The target is a T9SS type A sorting domain-containing protein from the Bacteroidota/Chlorobiota group.

Target sequence: MHSPTSAKREAPWTAPEVAEVVVAPNPTNGKTIIRCTAVAVPEAVVDIVDLQGNIVATQRGVTTADKTLEVEFNASDVAAGTYHYRVSADRKQLATGSFTVIK

Starting antibody Fv, numbered sequentially along each chain: VH: EVKLHQSGAELVNPGASVKISCKAPGYTFIYLNMEWVKQRPGHGLEWIGEIDPGNGETNYNEKFKDKATFTADTSSNTAYMQLSSLTSDDSAVYYCAKNSSAYWGQGTTVTVSS VL: DIELTQSPSSMYASLGERVTITCKASQDVRKMLNWFQQKPGKSPKTLIYHADFLKDGVPSRFSGSGSGQDYSLIISSLEFEDMGIYYCLQYYSVPLTFGGGTKLELK

This is the structural model for those sequences.
């Protein structure tokens, strides 16, 4: 009955979706938490990226039993401005968004 | 923790084919690629390639593109690697792995009689 | 393909000694490099993910560092159970590639 094929599924597979990502506090002048829900992977890498594309921080997030992943970012040592987070696993981007650092 | 369970050891004749299975937890199966790795004494570790079970896309190491074929069955959360036209050089331990080789199966020994 | 060169290929060290194993990539791998240990007859066990993230359950005496092309695995105080072969692995580009391994033995 079952043939091992992913090419014949009725709908295309989609990448794992994080239902909501919240950065709080945002704006931040110090520590902030990047909180992801509905996370389908056991762990992920969270990069913080400036507007020029430079990675200014990288954190490891571990997904809890309620499918939540949180990482802390300390903005004390980076310049004020807009930053992006990128959540990835297995060379795949799971989520991205932005937040603001103030001084 | 991601636990990967592989099929058992194989003793096969030259020229034959063998199919190795690897079962993963359902919550990670379609979201992380299944990778395959070969280990022989004196030859280190070699990445054979990977399959994305979610869309069926594969990446083969050029060295293995005519040797290995990957499939995945999402209904059973099981990936397969078929090795064809076996020779003594194919005698090895084969591992499945996930999350860019961060999680490893227990290994499957394939012995090709000479 | 990205080549990973581990140094040394083998070494002896004493209990309690600080051990450093290096992995040099032929090009920048953007910290997409793992370290794992393999003991005889056993499957690989990942120690360090993404250059410097310690995997759960791995003793805190293990750490990783590096960026670009140059990476290190450090054991701050060698224990008897740390004997085995250590490998680096890059996952920046396909094909994923492994270092040649470093065999670590007690004096």
């Amino acid at each position: 009955m079952h043939s091992p094929t992913s090419a014949k599924r009725e709908a295309p597979w989609t990448a794992p979706e994080v239902a909501e990502v919240v950065v709080a506090p945002n704006p931040t002048n110090g520590k902030t938490i990047i909180r992801c829900t509905a996370v389908a992977v056991p762990e992920a890498v969270v990069d913080i990226v400036d507007l020029q594309g430079n990675i200014v921080a990288t954190q490891r997030g571990v997904t809890t039993a309620d499918k939540t992943l949180e990482v802390e970012f300390n903005a004390s040592d980076v310049a004020a401005g807009t930053y992006h987070y990128r959540v990835s696993a297995d060379r795949k981007q799971l989520a991205t968004g932005s937040f603001t650092v103030i001084k | 923790e991601v636990k990967l369970h592989q099929s058992g050891a194989e003793l096969v004749n030259p020229g034959a084919s063998v199919k190795i299975s690897c079962k993963a937890p359902g919550y990670t199966f379609i979201y992380l690629n299944m990778e395959w790795v070969k280990q022989r004494p004196g030859h280190g570790l070699e990445w054979i390639g990977e399959i994305d079970p979610g869309n069926g896309e594969t990446n083969y190491n050029e060295k293995f593109k005519d040797k290995a074929t990957f499939t995945a069955d999402t209904s059973s959360n099981t990936a397969y690697m078929q090795l064809s036209s076996l020779t003594s050089d194919d005698s090895a331990v084969y591992y499945c792995a996930k999350n860019s080789s961060a999680y490893w199966g227990q290994g499957t020994t394939v012995t090709v009689s000479s | 393909d990205i080549e990973l060169t581990q140094s040394p290929s083998s070494m002896y060290a004493s209990l309690g000694e600080r051990v450093t194993i290096t992995c040099k990539a032929s090009q920048d791998v953007r910290k997409m490099l793992n370290w794992f240990q393999q003991k005889p007859g056993k499957s690989p066990k990942t120690l360090i993910y993404h250059a410097d993230f310690l995997k759960d359950g791995v003793p805190s005496r293990f750490s990783g560092s590096g960026s670009g092309q140059d990476y290190s695995l450090i054991i701050s105080s060698l224990e008897f159970e740390d004997m085995g072969i250590y490998y680096c692995l890059q996952y920046y580009s396909v094909p994923l590639t492994f270092g040649g391994g470093t065999k670590l033995e007690l004096k």

All structures and binding outcomes here are computed predictions, and none has been measured.

## Step 1

What do heavy-chain N55->Q and light-chain F53->D do to the starting design?

They make it a far poorer predicted binder, with no reliable pose. Heavy-chain N55 only grazes target W13, whereas light-chain F53 rests against target V45, T58, Q59 and R60. Trading that broad ring for a small, charged group is the likelier cause. The start remains the running best.

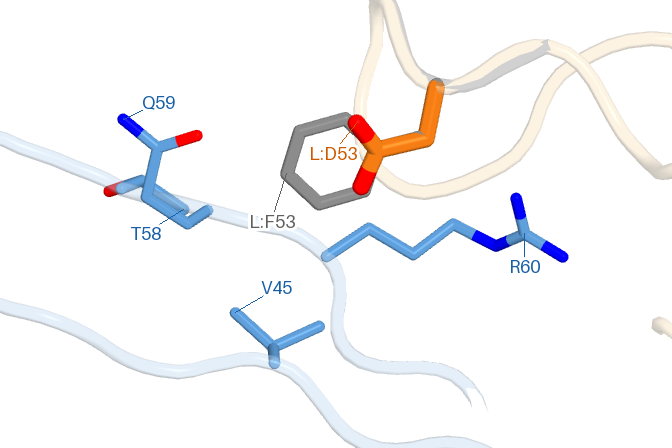
Light-chain F53->D overlaid on the earlier pose, with the old side chain gray, the new one orange, and target V45, T58, Q59 and R60 blue. Throughout, dashed lines are the polar contacts of just the one model drawn; the discussion ignores those that don't recur across predictions.

## Step 2

How does the start respond to heavy-chain Y103->G with light-chain Y91->Q?

The variant comes out far behind in the prediction and is dropped. Heavy-chain Y103 hydrogen-bonds to target E43, and light-chain Y91 lies against target R91. Glycine has no side chain to offer, and glutamine lacks the aromatic face that suits arginine. Either could matter, but the new pose is too uncertain to tell.

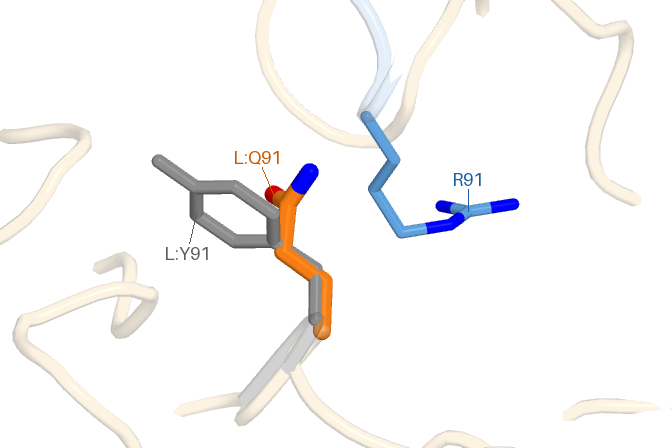
Light-chain Y91->Q overlaid on the earlier pose, beside target R91.

## Step 3

What follows from heavy-chain L32->Y and light-chain R30->Q?

The result is a better predicted binder and becomes the running best. Light-chain R30 only brushes target I55, while Q30 packs against it and hydrogen-bonds to target R86 and the G53 backbone. A neutral amide plausibly suits a spot near arginine better than another positive charge.

Heavy-chain L32 touches target V41, P42 and D90, of which Y32 keeps P42. The pose shifts, bringing light-chain K31 onto target I55 and T58 but breaking the bonds from heavy-chain Y103 to target E43 and from light-chain D56 to target R60. Neither substitution can be credited alone.

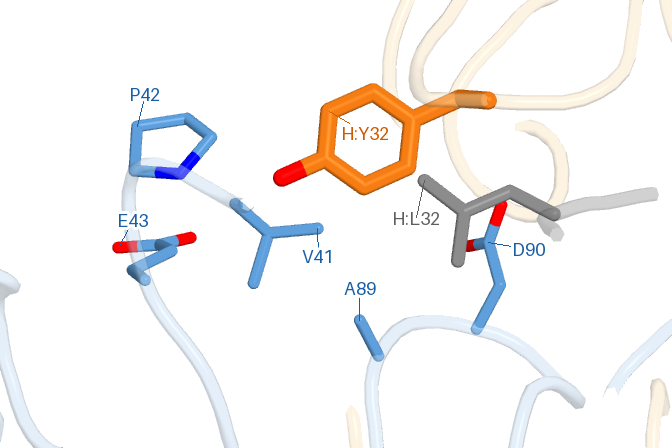
Heavy-chain L32->Y among target V41, P42, E43, A89 and D90.

## Step 4

How do heavy-chain N99->Y and S101->L fare alongside light-chain Y92->H?

They come out ahead in the prediction, and all are carried forward. Heavy-chain N99 hardly reaches target E43 and D90, but the larger tyrosine packs against E43. Before and after, heavy-chain position 101 has no steady contact and light-chain position 92 only skims target R91.

In the shifted pose, heavy-chain Y32 meets target A89 and hydrogen-bonds to the E43 backbone, while light-chain Q30 releases target G53 and I55. A closer fit around target E43 may explain the joint gain.

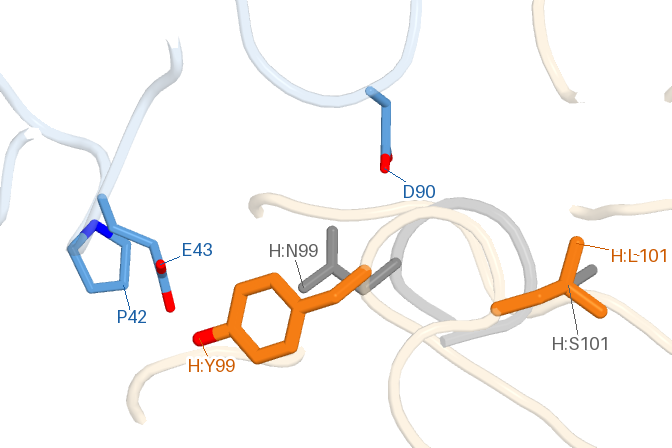
Heavy-chain N99->Y and S101->L with target P42, E43 and D90.

## Step 5

What changes with heavy-chain Y99->W and light-chain S93->I?

Predicted binding is about level, so the running best stays. Heavy-chain position 99 loses its packing against target E43, and light-chain position 93 its faint touch on target R91. Heavy-chain S100 exchanges hydrogen bonds to target D90 for packing, and heavy-chain Y27 picks up target P42. The gains and losses may cancel.

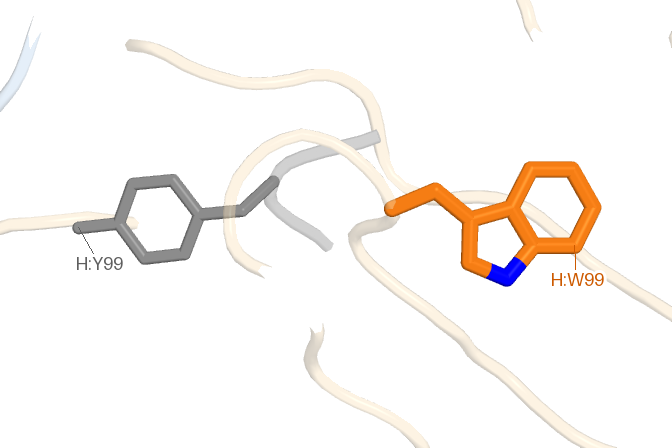
Heavy-chain Y99->W, with the old binder overlaid on the new pose.

## Step 6

Where do heavy-chain N33->G and G54->L, plus light-chain K31->T, leave the design?

It falls far behind in the prediction and is discarded, lacking a dependable pose. Heavy-chain N33 bonds to target D90 through its backbone, which glycine retains but may loosen. Leucine adds bulk where heavy-chain G54 grazes target W13, and threonine may be too short to replace light-chain K31 at target I55 and T58.

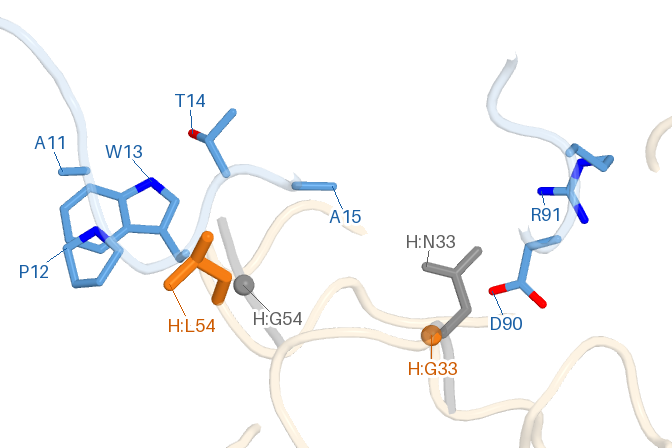
Heavy-chain N33->G and G54->L overlaid on the earlier pose, near target W13, D90 and R91.

## Step 7

What is the effect of heavy-chain A102->K with light-chain S93->D?

This pair gives a better predicted binder, the new running best. Heavy-chain A102 has no steady contact, but lysine reaches target E43 to form a salt bridge, despite the like charge of target R60 nearby. Heavy-chain Y103 regains its bond to target E43, and heavy-chain Y99 adds packing against target A89 and D90.

Light-chain D93, like the serine, only grazes target R91. The salt bridge is the most visible explanation, though the lysine is not tested alone.

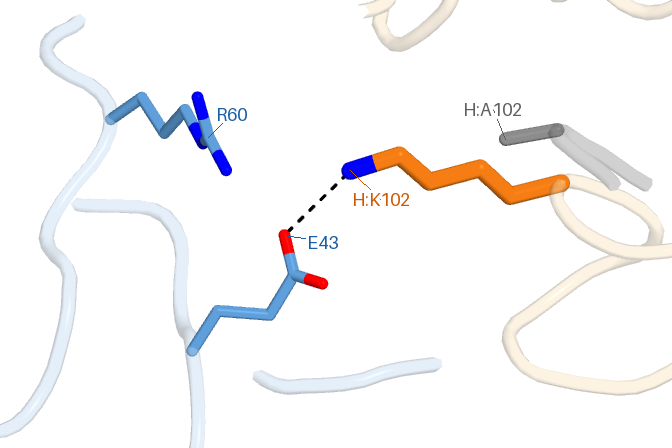
Heavy-chain A102->K with target E43 and R60.

## Step 8

How do heavy-chain I30->L and light-chain Q30->H and F53->Y compare with the running best?

They come out far behind in the prediction, with no trustworthy pose, and are dropped. Heavy-chain I30 scarcely meets target W13. Light-chain Q30 again engages target G53, I55 and R86 in the running best, a geometry histidine may not match. Tyrosine also adds a hydroxyl that may fit badly where light-chain F53 covers target V45 and T58 to R60.

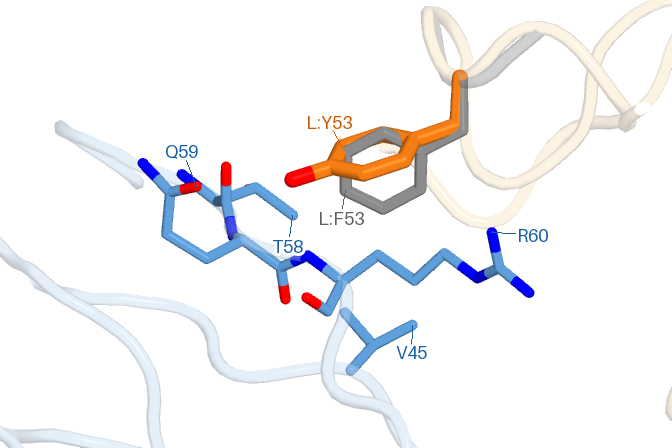
Light-chain F53->Y overlaid on the earlier pose, against target V45, T58, Q59 and R60.

## Step 9

What happens with heavy-chain Y31->L, Y99->H and Y103->D together?

The variant is a far poorer predicted binder and is not kept. Heavy-chain L31 holds target V41 but loses A40, and heavy-chain H99 holds target E43 but loses A89 and D90. Heavy-chain D103 gives up the bond to target E43, which it may repel. As the pose shifts, heavy-chain Y32 also loses contacts, suggesting that the whole patch loosens.

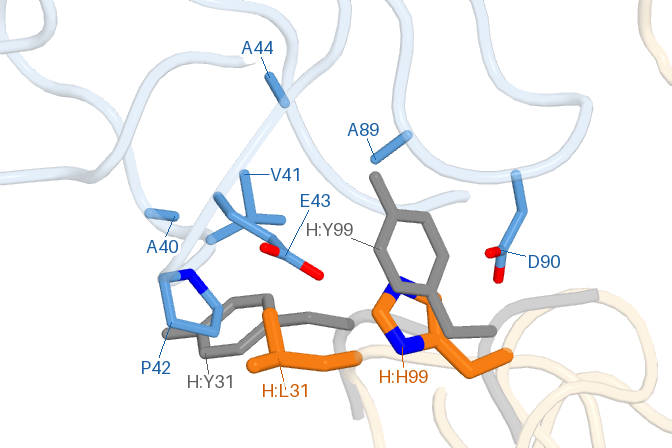
Heavy-chain Y31->L and Y99->H with target A40 to A44, A89 and D90.

## Step 10

What do light-chain Q30->D and F53->N yield?

A much poorer predicted binder results, and the running best stands. Aspartate might attract target R86, but cannot donate a hydrogen bond to the target G53 backbone as glutamine can. Asparagine offers little of phenylalanine's surface to target V45 and its neighbours. Without a credible new pose, both explanations remain inferences.

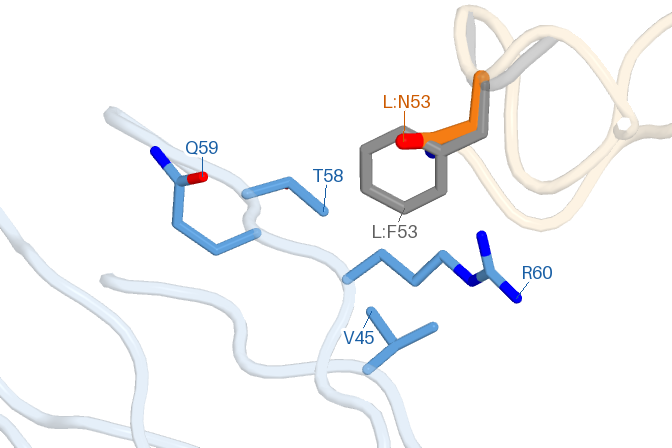
Light-chain F53->N overlaid on the earlier pose, by target V45, T58, Q59 and R60.

## Step 11

How does the design respond to heavy-chain Y32->W and Y99->H?

It comes out roughly even in the prediction, so both tyrosines stay. Tryptophan loses target V41 and the E43 backbone bond but packs against target P42, E43, A89 and D90. Histidine keeps target E43, leaves A89 and hydrogen-bonds to D90. With a shift in pose, this patch appears to accept other rings.

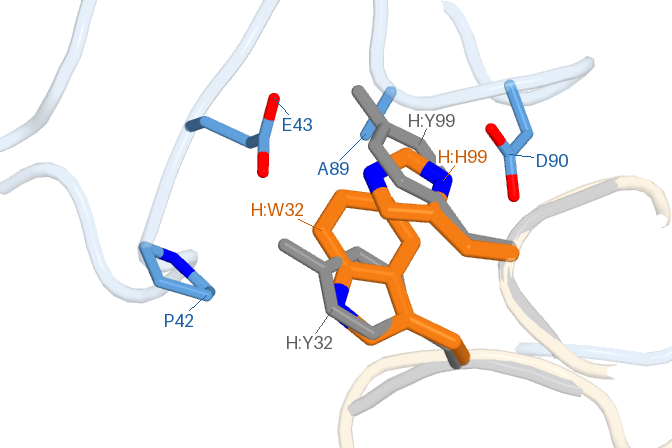
Heavy-chain Y32->W and Y99->H near target P42, E43, A89 and D90, with the old binder overlaid on the new pose.

## Step 12

What comes of heavy-chain K102->Y with light-chain Q30->L?

The pair lands far behind in the prediction and is set aside, with no convincing pose. Tyrosine cannot reproduce the lysine's salt bridge to target E43. Leucine could still touch target I55, but its side chain cannot hydrogen-bond to target G53 or R86. Losing polar partners on both chains probably contributes.

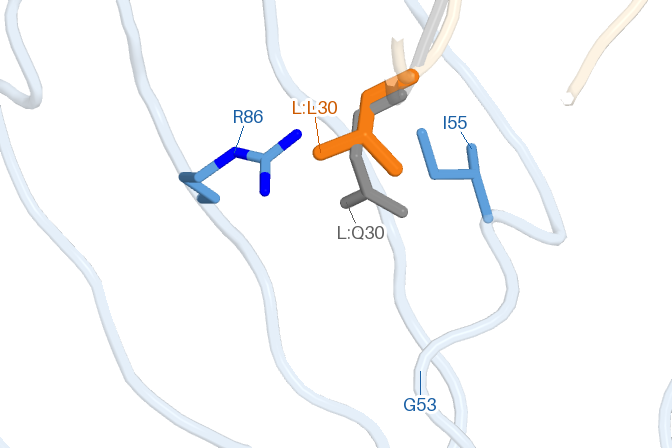
Light-chain Q30->L with target G53, I55 and R86.

## Step 13

How do heavy-chain E50->Y and light-chain Y91->D fare?

They make a far poorer predicted binder, which cannot be placed reliably and is dropped. Heavy-chain E50 forms a salt bridge with target R91 that tyrosine cannot supply. Light-chain Y91 now only skims target D90 and R91, so an aspartate there may meet repulsion from D90 instead of replacing the bridge.

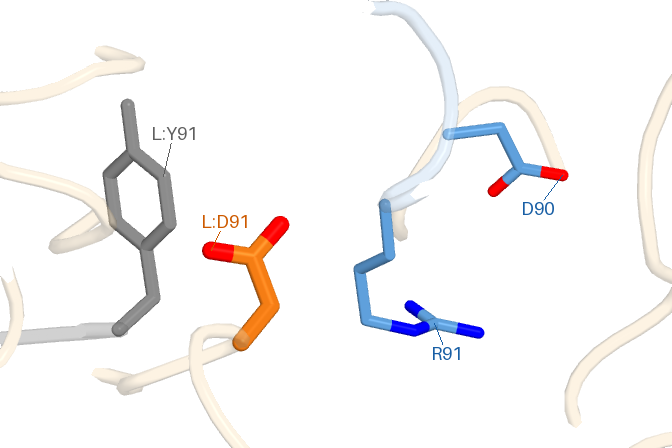
Light-chain Y91->D beside target D90 and R91.

## Step 14

What results from heavy-chain Y99->I and Y103->Q with light-chain F53->Y?

The prediction puts this variant far behind the running best, which stays. The original heavy-chain tyrosines both engage target E43, and the smaller replacements may not reach it. Light-chain F53->Y recurs from step 8, raising suspicion of a hydroxyl near target V45, though an uncertain pose and accompanying substitutions leave the cause open.

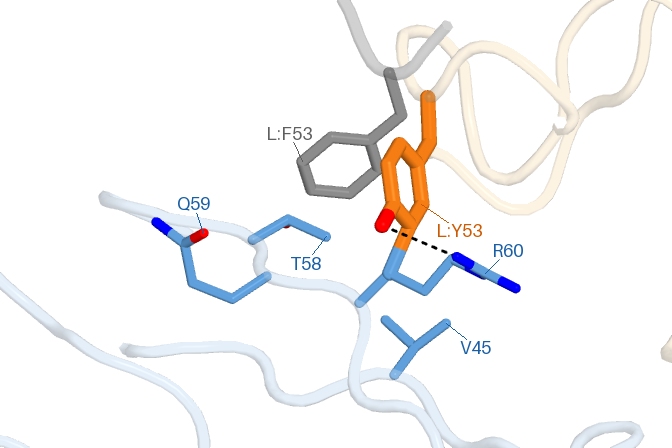
Light-chain F53->Y with target V45, T58, Q59 and R60.

## Step 15

Where do heavy-chain Y31->L and Y99->W lead when joined by light-chain K31->Y?

They give a much poorer predicted binder with no settled pose, and none is kept. Heavy-chain W99 is tolerated in step 5, albeit in an earlier design. Suspicion therefore leans toward removing the heavy-chain Y31 ring from target A40 and V41, or placing a bulky ring where light-chain K31 meets target I55.

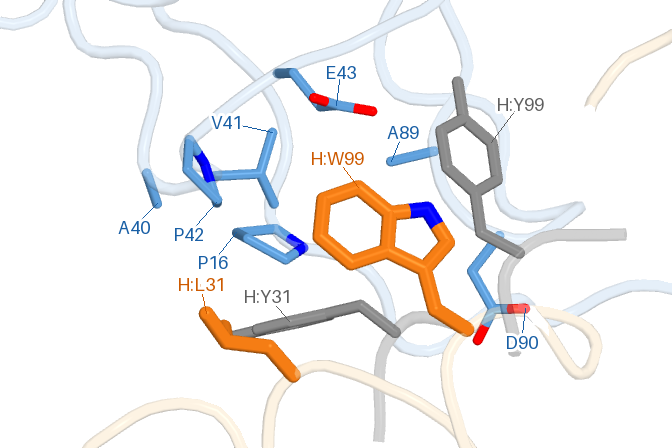
Heavy-chain Y99->W and Y31->L amid target P16, A40 to E43, A89 and D90.

## Step 16

What do heavy-chain E50->W and light-chain H50->N do?

Together they come out far behind in the prediction and are discarded. Tryptophan removes the charge paired with target R91. Light-chain H50 both packs against target V45 and T58 and hydrogen-bonds to D47, a double role that asparagine may be too small to fill. No reliable pose shows which matters more.

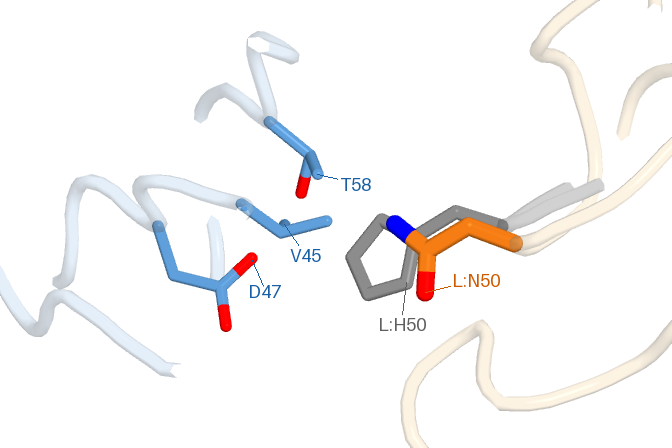
Light-chain H50->N with target V45, D47 and T58.

## Step 17

What is the outcome of heavy-chain G54->R and S100->H?

This is a far poorer predicted binder, and the running best is unchanged. Heavy-chain G54 brushes target W13, while heavy-chain S100 bonds to target D90 through backbone and side chain. Step 5 loses those bonds at little cost, so crowding by either larger residue seems likelier, although the new pose is unresolved.

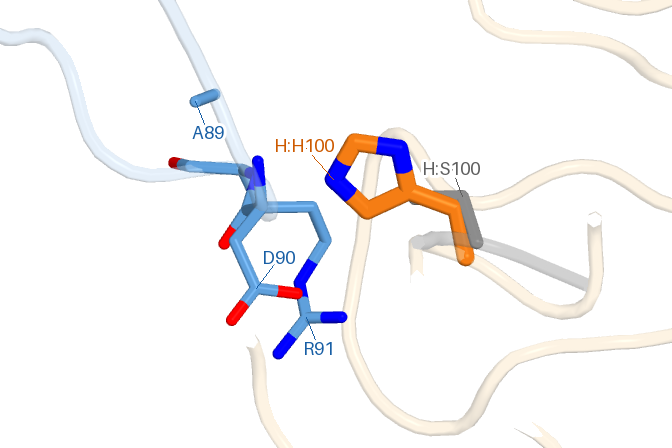
Heavy-chain S100->H beside target A89, D90 and R91.

## Step 18

How do light-chain Q30->Y and Y91->Q compare with the running best?

They come out far behind in the prediction and are dropped, lacking a dependable pose. Tyrosine may not fit where light-chain Q30 meets target G53, I55 and R86. Light-chain Y91 only grazes target D90 and R91, so its contacts do not explain why every variant replacing it fares poorly.

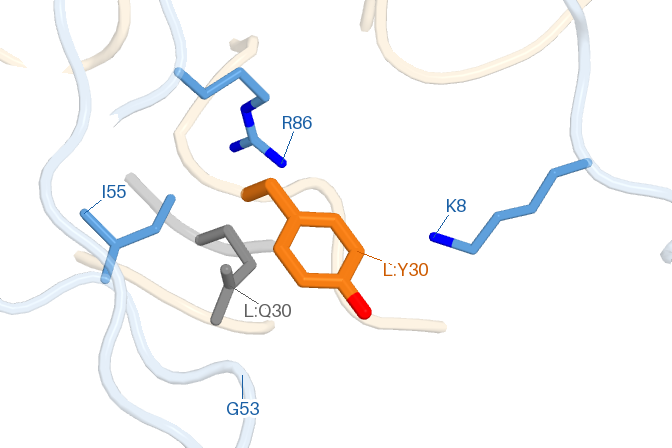
Light-chain Q30->Y with target K8, G53, I55 and R86.

## What the predictions favor

The overall best is the step 7 design, a far better predicted binder than the start, with a moderately confident interface. It carries heavy-chain L32->Y, N99->Y, S101->L and A102->K, and light-chain R30->Q, Y92->H and S93->D.

Final sequence: VH: EVKLHQSGAELVNPGASVKISCKAPGYTFIYYNMEWVKQRPGHGLEWIGEIDPGNGETNYNEKFKDKATFTADTSSNTAYMQLSSLTSDDSAVYYCAKYSLKYWGQGTTVTVSS VL: DIELTQSPSSMYASLGERVTITCKASQDVQKMLNWFQQKPGKSPKTLIYHADFLKDGVPSRFSGSGSGQDYSLIISSLEFEDMGIYYCLQYHDVPLTFGGGTKLELK

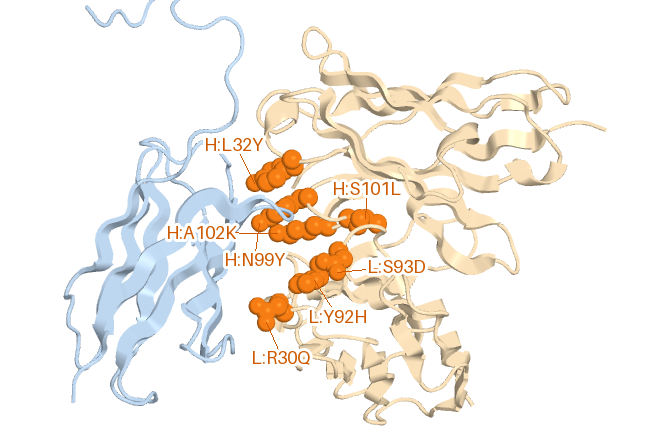
The final complex, with the target pale blue, the binder pale orange and side chains that differ from the start as orange spheres.

The predictions favor rings at heavy-chain positions 31, 32 and 99, covering target A40 to E43, A89 and D90, with some latitude in ring type at 32 and 99. Complementary charges surround them: heavy-chain K102, E50 and D52 pair with target E43, R91 and K92, and light-chain D56 with target R60. Heavy-chain Y103 hydrogen-bonds to target E43, while the small heavy-chain S100 and the N33 backbone hold target D90.

The favored light-chain residues are a neutral amide at 30 for target G53 and R86, lysine at 31 against target I55, histidine at 50 for target V45 and D47, and phenylalanine at 53 over target V45 and T58 to R60.

Because substitutions always come in groups, warnings about single positions are tentative. The predictions argue against polar replacements for light-chain F53, replacing light-chain Q30 or Y91, removing the charge at heavy-chain 50 or 102, shrinking heavy-chain Y31 or Y103, and adding bulk at heavy-chain 54 or 100.